# Shaping a nanobody against ribosomal protein mL53

A lone tyrosine stood out among the mostly polar and basic side chains of this site on mL53, a protein of the mitochondrial large ribosomal subunit, here from Phlebobranchia.

Target sequence: MAGPPRFVPTVIGKLVKIARKRPDLTNVSSIQIHMCPWEKNSTSTKSFWMTVSGEKSRKTNRLCPINTNVAHDGSEPTITVQFYDEEKLCIHGQYLTAEEIMYHFNSFCINKGLVKKDTNTTLF

Starting nanobody: EVQLVESGGGQVETGGSLRLSCQASGSDFSRYTMAWFRQRPGKEREFVATIRRVYGAITYGSSVKGRFTISRDNAKSTVYLQMNSLKPEDTAVYYCYADYYDDESWGQGTQVTVSS

The two are predicted to dock like this:
Amino acid sequence: MAGPPRFVPTVIGKLVKIARKRPDLTNVSSIQIHMCPWEKNSTSTKSFWMTVSGEKSRKTNRLCPINTNVAHDGSEPTITVQFYDEEKLCIHGQYLTAEEIMYHFNSFCINKGLVKKDTNTTLF
Amino acid sequence: EVQLVESGGGQVETGGSLRLSCQASGSDFSRYTMAWFRQRPGKEREFVATIRRVYGAITYGSSVKGRFTISRDNAKSTVYLQMNSLKPEDTAVYYCYADYYDDESWGQGTQVTVSS
């Protein structure tokens, strides 16, 4: 697979900082994880699952269900994150590293924290 | 650390209603996700309902959905569980639960007994 197509040095530094932040499940209503653990393409998805299941992550929202579906049918790994504002993030982990998965997850979670009561406001 | 005291438990006949209250003290109540759990005789503690700190989002356990209603009054630092259409299977000790990061707290529990 091709390497990262469009990073500049400062963008890469920012990506790594966000990817390495401790997950904050405050705005997450549920996480569903589907993977075939035998497949090489699920390693990053397993890493995500272990990270969000850790106590430091779970204490941010202990009642958030984190459910895994382990399959053996060769299907691609997926992560489905639902938020309390009814938005959904679907991450297809087949070609993503653990850091890329964490980057997208943490970016969405941080953005939800910035959008307080008006989820449709255009602020210019 | 938040302190939780439940009240409103008692004995009621099948089909009856009870309202449980949980008074919180010692911290800013409005920051907490509040929940009710119960422990039926011989069973593990199980989730009943939660009203979350984020958007006041509410979730019910499948066995109580449609019969129980959770609510909160931040001015009184109180969370409620209105239990309607009670069944003998609802007999349990009901626990109030509060969650905010490192501050996780349980109440002492209140007994609810539903007679047939």

Every structure, and every gain, loss or lack of change, was computed rather than measured. Numbering runs sequentially along each chain, without an antibody scheme, and all swaps were in the nanobody.

## 1. Y97->L and D102->R

With Y97->L and D102->R in CDR3, predicted affinity fell. Neither this design nor the starting nanobody could be placed reliably on the target, so contacts offered no explanation.

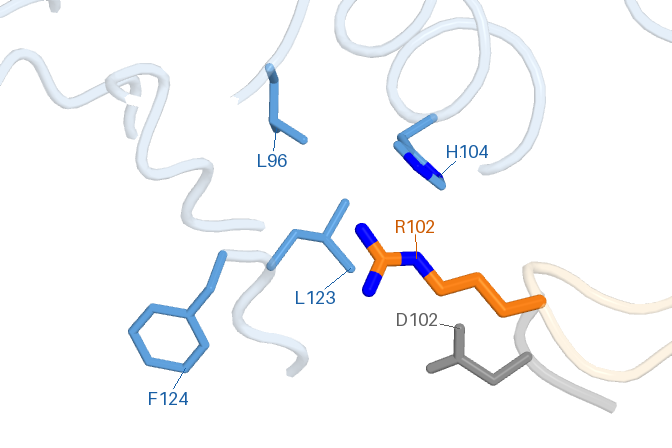
D102->R near target L96, H104, L123 and F124, with the old binder overlaid on the new pose (old side chain gray, new orange, target residues blue). These views use one predicted model apiece and draw its polar contacts as dashes; only those that persist from model to model count as bonds in the text.

## 2. Y97->Q and D102->N

Putting amides at the same positions, Y97->Q and D102->N, was computed to be unfavorable. A ring and a charge disappeared together, and the binding geometry stayed uncertain.

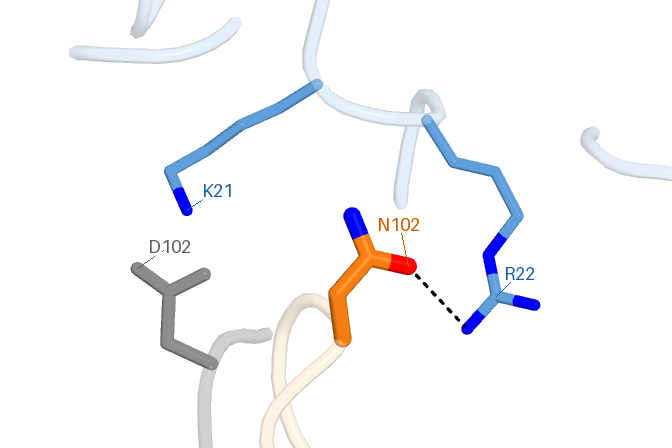
D102->N near target K21 and R22, with the old binder overlaid on the new pose.

## 3. D102->S

D102->S alone made binding less likely, by the model. That hinted at a use for the acid, though no partner could be assigned to it.

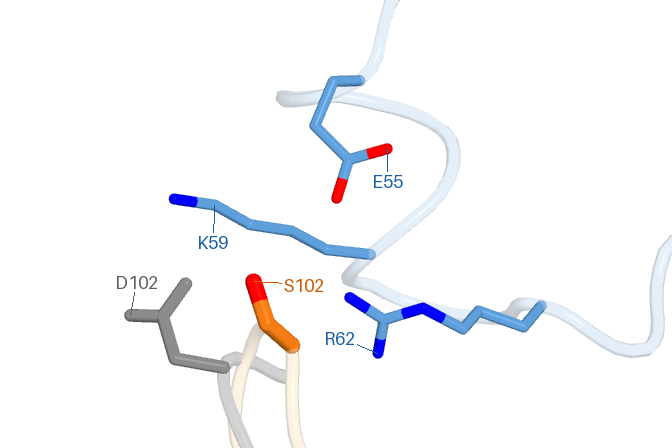
D102->S with target E55, K59 and R62.

## 4. Y101->T

Y101->T in CDR3 lowered predicted affinity. Threonine kept a hydroxyl but gave up the aromatic ring, and no dependable pose emerged.

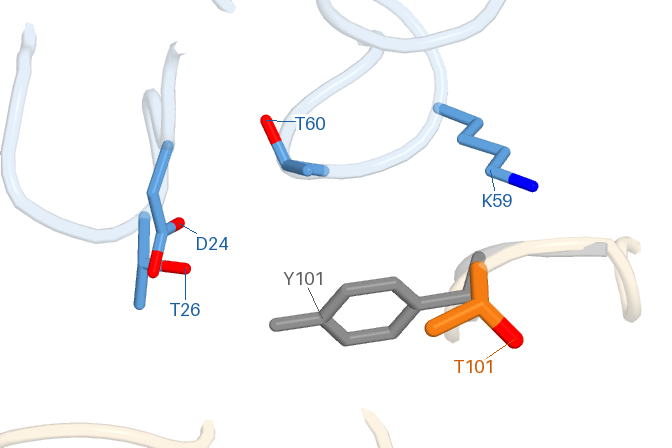
Y101->T with target D24, T26, K59 and T60.

## 5. V54->H and E104->N

Pairing V54->H in CDR2 with E104->N in CDR3 was computed to be unfavorable. Neither swap could be singled out, and there were no trustworthy contacts to consult.

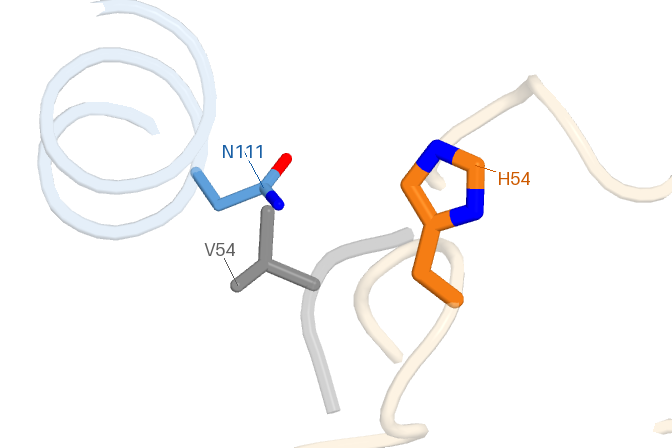
V54->H near target N111, with the old binder overlaid on the new pose.

## 6. T33->S and T50->L

Predicted affinity dropped with T33->S in CDR1 and T50->L in CDR2. One removed a methyl group and the other added hydrophobic bulk, but the placement remained unresolved.

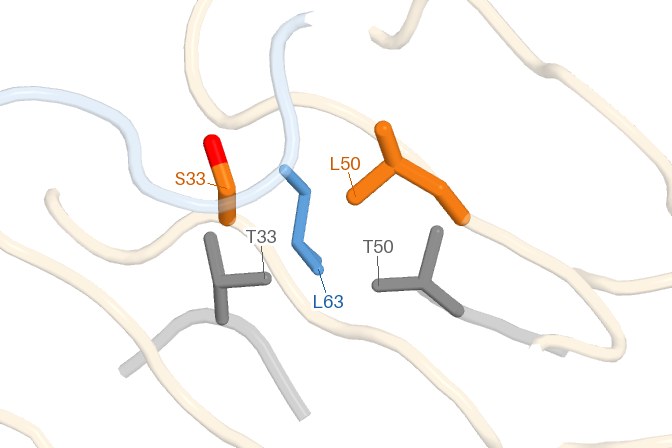
T50->L and T33->S with target L63.

## 7. R52->M

R52->M in CDR2 left the nanobody less likely to bind, by the model. Exchanging the positive charge for a flexible, neutral chain did not settle the pose.

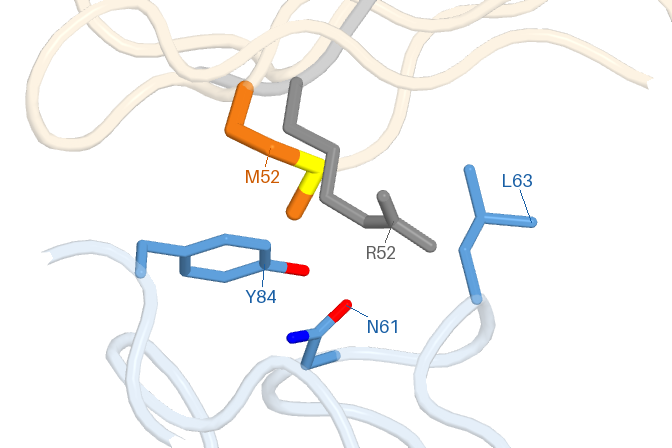
R52->M with target N61, L63 and Y84.

## 8. T50->L and R52->L

Two CDR2 leucines, T50->L and R52->L, were computed to be unfavorable. The greasier loop gave no credible contacts to interpret.

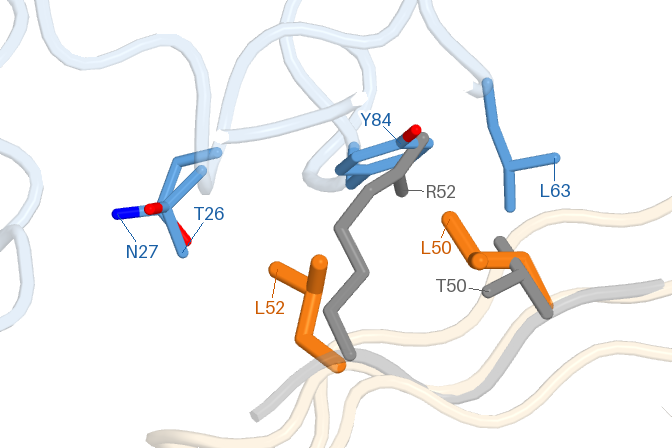
R52->L and T50->L near target T26, N27, L63 and Y84, with the old binder overlaid on the new pose.

## 9. Y101->L

Y101->L reduced predicted affinity. Hydrophobicity alone apparently could not replace the ring, a tentative reading without a reliable structure. The starting nanobody was still the working design.

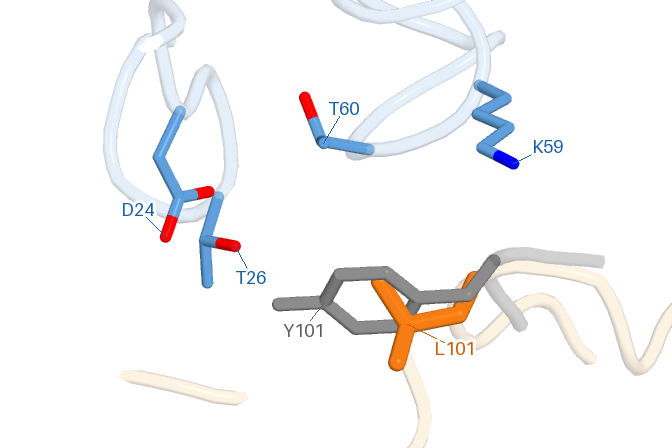
Y101->L with target D24, T26, K59 and T60.

## 10. R52->H and E104->Y

With R52->H in CDR2 and E104->Y in CDR3, predicted affinity rose sharply, and this became the working design. A credible pose appeared, with H52 resting against target N61 and Y84, and Y104 against target R62.

Histidine may have suited this basic surface better than a long, positive arginine, while a tyrosine ring offers a broad face for an arginine to lie on. Because the swaps came together, neither could take the credit alone.

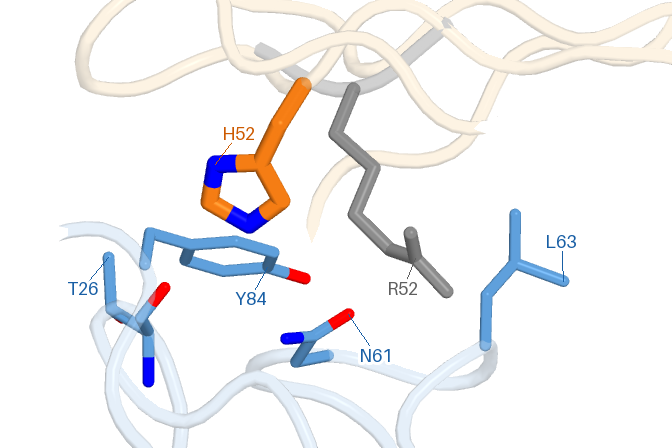
R52->H with target T26, N61, L63 and Y84.

## 11. V54->D and D99->Q

The modelled interface deteriorated badly with V54->D in CDR2 and D99->Q in CDR3. V54 had touched target T26, while D99 had lain against target R62 and formed a salt bridge with it. Afterwards the nanobody had no reliable placement. Losing that charge pair was a plausible cause, although the new acid at 54 could have contributed.

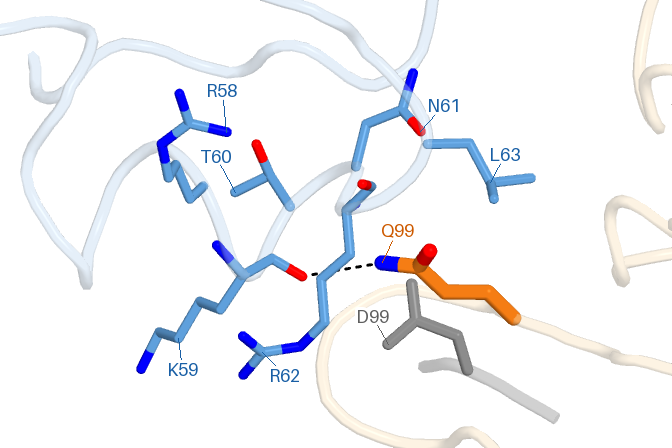
D99->Q with the target stretch from R58 to L63.

## 12. D102->Y

D102->Y was computed to be unfavorable. The aspartate had sat against target K59 in a salt bridge. Tyrosine instead hydrogen-bonded to that lysine and contacted both it and target E55, while binder Y97 gained contact with target L63. The added contact apparently did not repay the lost charge pairing.

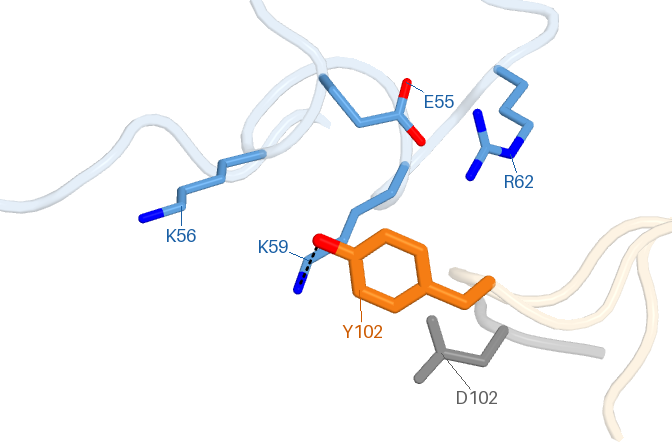
D102->Y with target E55, K56, K59 and R62.

## 13. Y101->Q

Predicted affinity fell with Y101->Q. Glutamine preserved the backbone hydrogen bonds to target K59 and R62 but lost the ring's packing against K59 and T60. Binder D102 also lost its close fit against K59, although Y97 gained one with target L63. As threonine and leucine had also fared poorly at 101, the ring itself seemed useful.

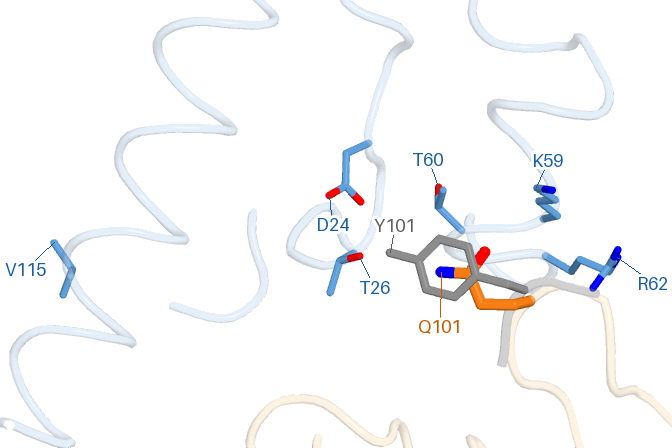
Y101->Q with target D24, T26, K59, T60, R62 and V115.

## 14. D99->S and D102->Q

D99->S with D102->Q made binding far less likely, by the model. The swaps removed the acids paired with target R62 and K59, respectively, and the pose became uncertain. Neutral polar groups can hydrogen-bond, but they cannot balance positive charge, which probably mattered here.

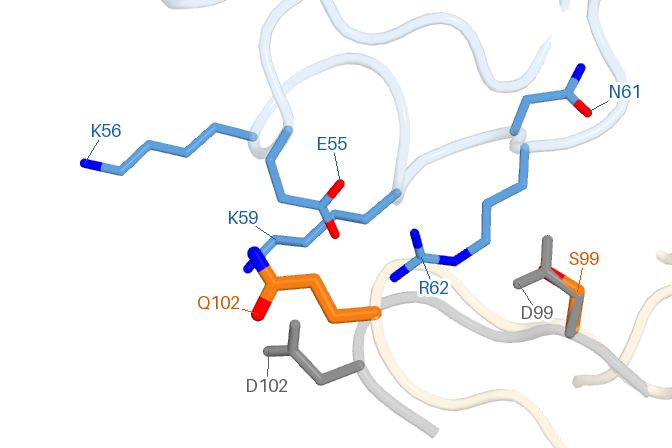
D102->Q and D99->S near target E55, K56, K59, N61 and R62, with the variant overlaid on the earlier pose.

## 15. Y55->T and Y97->H

Y55->T in CDR2 and Y97->H in CDR3 were computed to be strongly unfavorable. Y55 had only grazed target N27, Y84 and K112, and Y97 had brushed target R62 and L63, yet the variant could no longer be placed with confidence. Such faint contacts did not explain so large a drop.

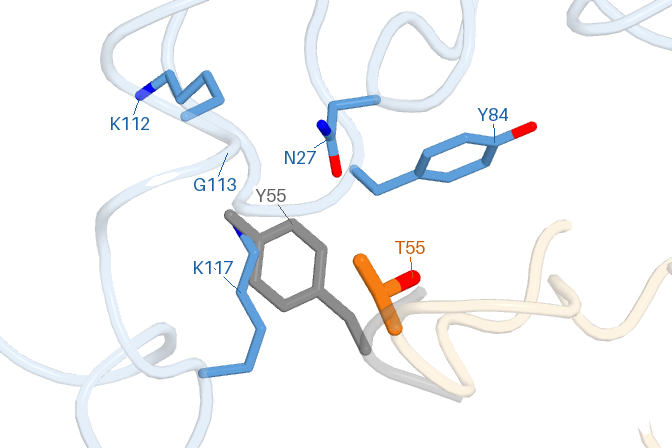
Y55->T with target N27, Y84, K112, G113 and K117.

## 16. Y55->G

The modelled interface improved with Y55->G, which joined the working design. The tyrosine's glancing contacts gave way to a light touch on target T121, the pose shifted, and binder Y97 settled against target L63.

Glycine contributed little directly, so removing bulk or freeing the CDR2 backbone may have let the nanobody sit better. The L63 contact was no guarantee, having also appeared in designs 12 and 13.

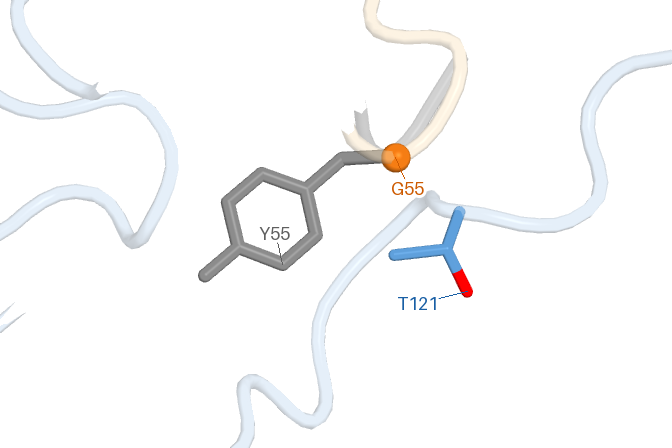
Y55->G near target T121, with the old binder overlaid on the new pose.

## 17. D99->Q

D99->Q on its own sent predicted affinity down steeply. The aspartate had held target R62 through packing, a salt bridge and a hydrogen bond to the arginine's backbone. With the longer, neutral glutamine, no convincing pose remained. This isolated position 99 and suggested that losing its aspartate had also hurt designs 11 and 14.

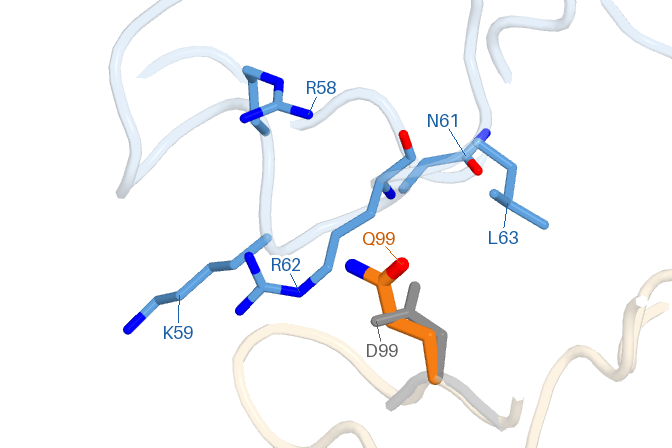
D99->Q near target R58, K59, N61, R62 and L63, with the variant overlaid on the earlier pose.

## 18. Y97->F and Y101->F

Predicted affinity rose with Y97->F and Y101->F, and both were kept. Each swap removed a hydroxyl and preserved the ring. F97 retained target L63 and added contact with R62. F101 kept its backbone hydrogen bonds and its fit against target T60, but no longer leaned on K59.

The pose shifted, bringing binder T33, A35 and F47 against target L63. Better burial of that leucine may explain the gain, though the two swaps were not separated.

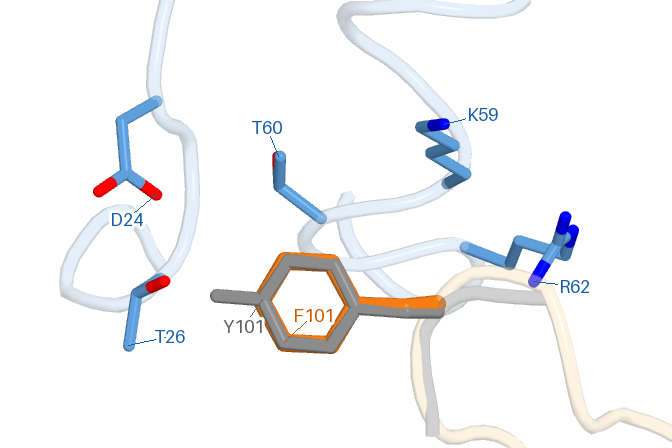
Y101->F with target D24, T26, K59, T60 and R62.

## The resulting nanobody

Design 18 was the best overall, carrying R52->H, Y55->G, Y97->F, Y101->F and E104->Y. By the model, it was far more likely to bind than the start, with moderate confidence in its interface.

Final sequence: EVQLVESGGGQVETGGSLRLSCQASGSDFSRYTMAWFRQRPGKEREFVATIHRVGGAITYGSSVKGRFTISRDNAKSTVYLQMNSLKPEDTAVYYCFADYFDDYSWGQGTQVTVSS

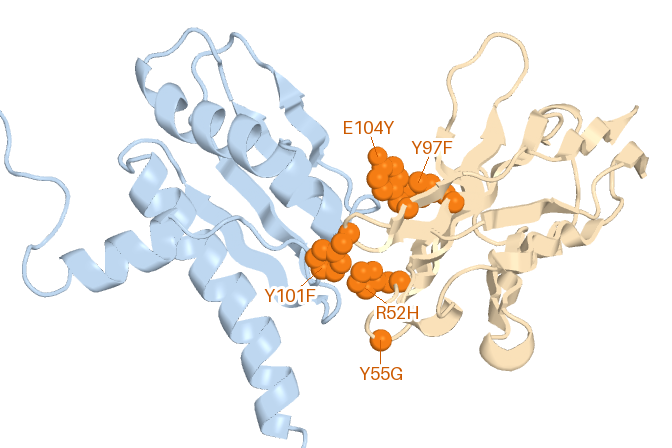
The whole final complex, with the target pale blue, the binder pale orange and side chains that differ from the start as orange spheres.

## What this target wants

The predictions favored acids facing the target's basic residues: above all binder D99 against R62, and also D102 against K59. Around those pairs they favored aromatic rings, with binder F97 and Y104 beside R62, and F101 on target T60 while its backbone bonded to K59 and R62.

Target L63 sat in a largely nonpolar cradle formed by binder T33, A35, T50 and F97, together with framework F37 and F47. In CDR2, H52 and A57 met target Y84, H52 and R53 hydrogen-bonded to target T26, and R53 also reached the backbone of T60. Several of these positions were never varied, so their preferences remained open. At 55, glycine was favored over tyrosine.

The predictions argued against neutralizing either aspartate or replacing the ring at 101 with a nonaromatic side chain. Less certainly, since those swaps came in pairs, they also discouraged leucine, glutamine or histidine at 97 and leucine at 50.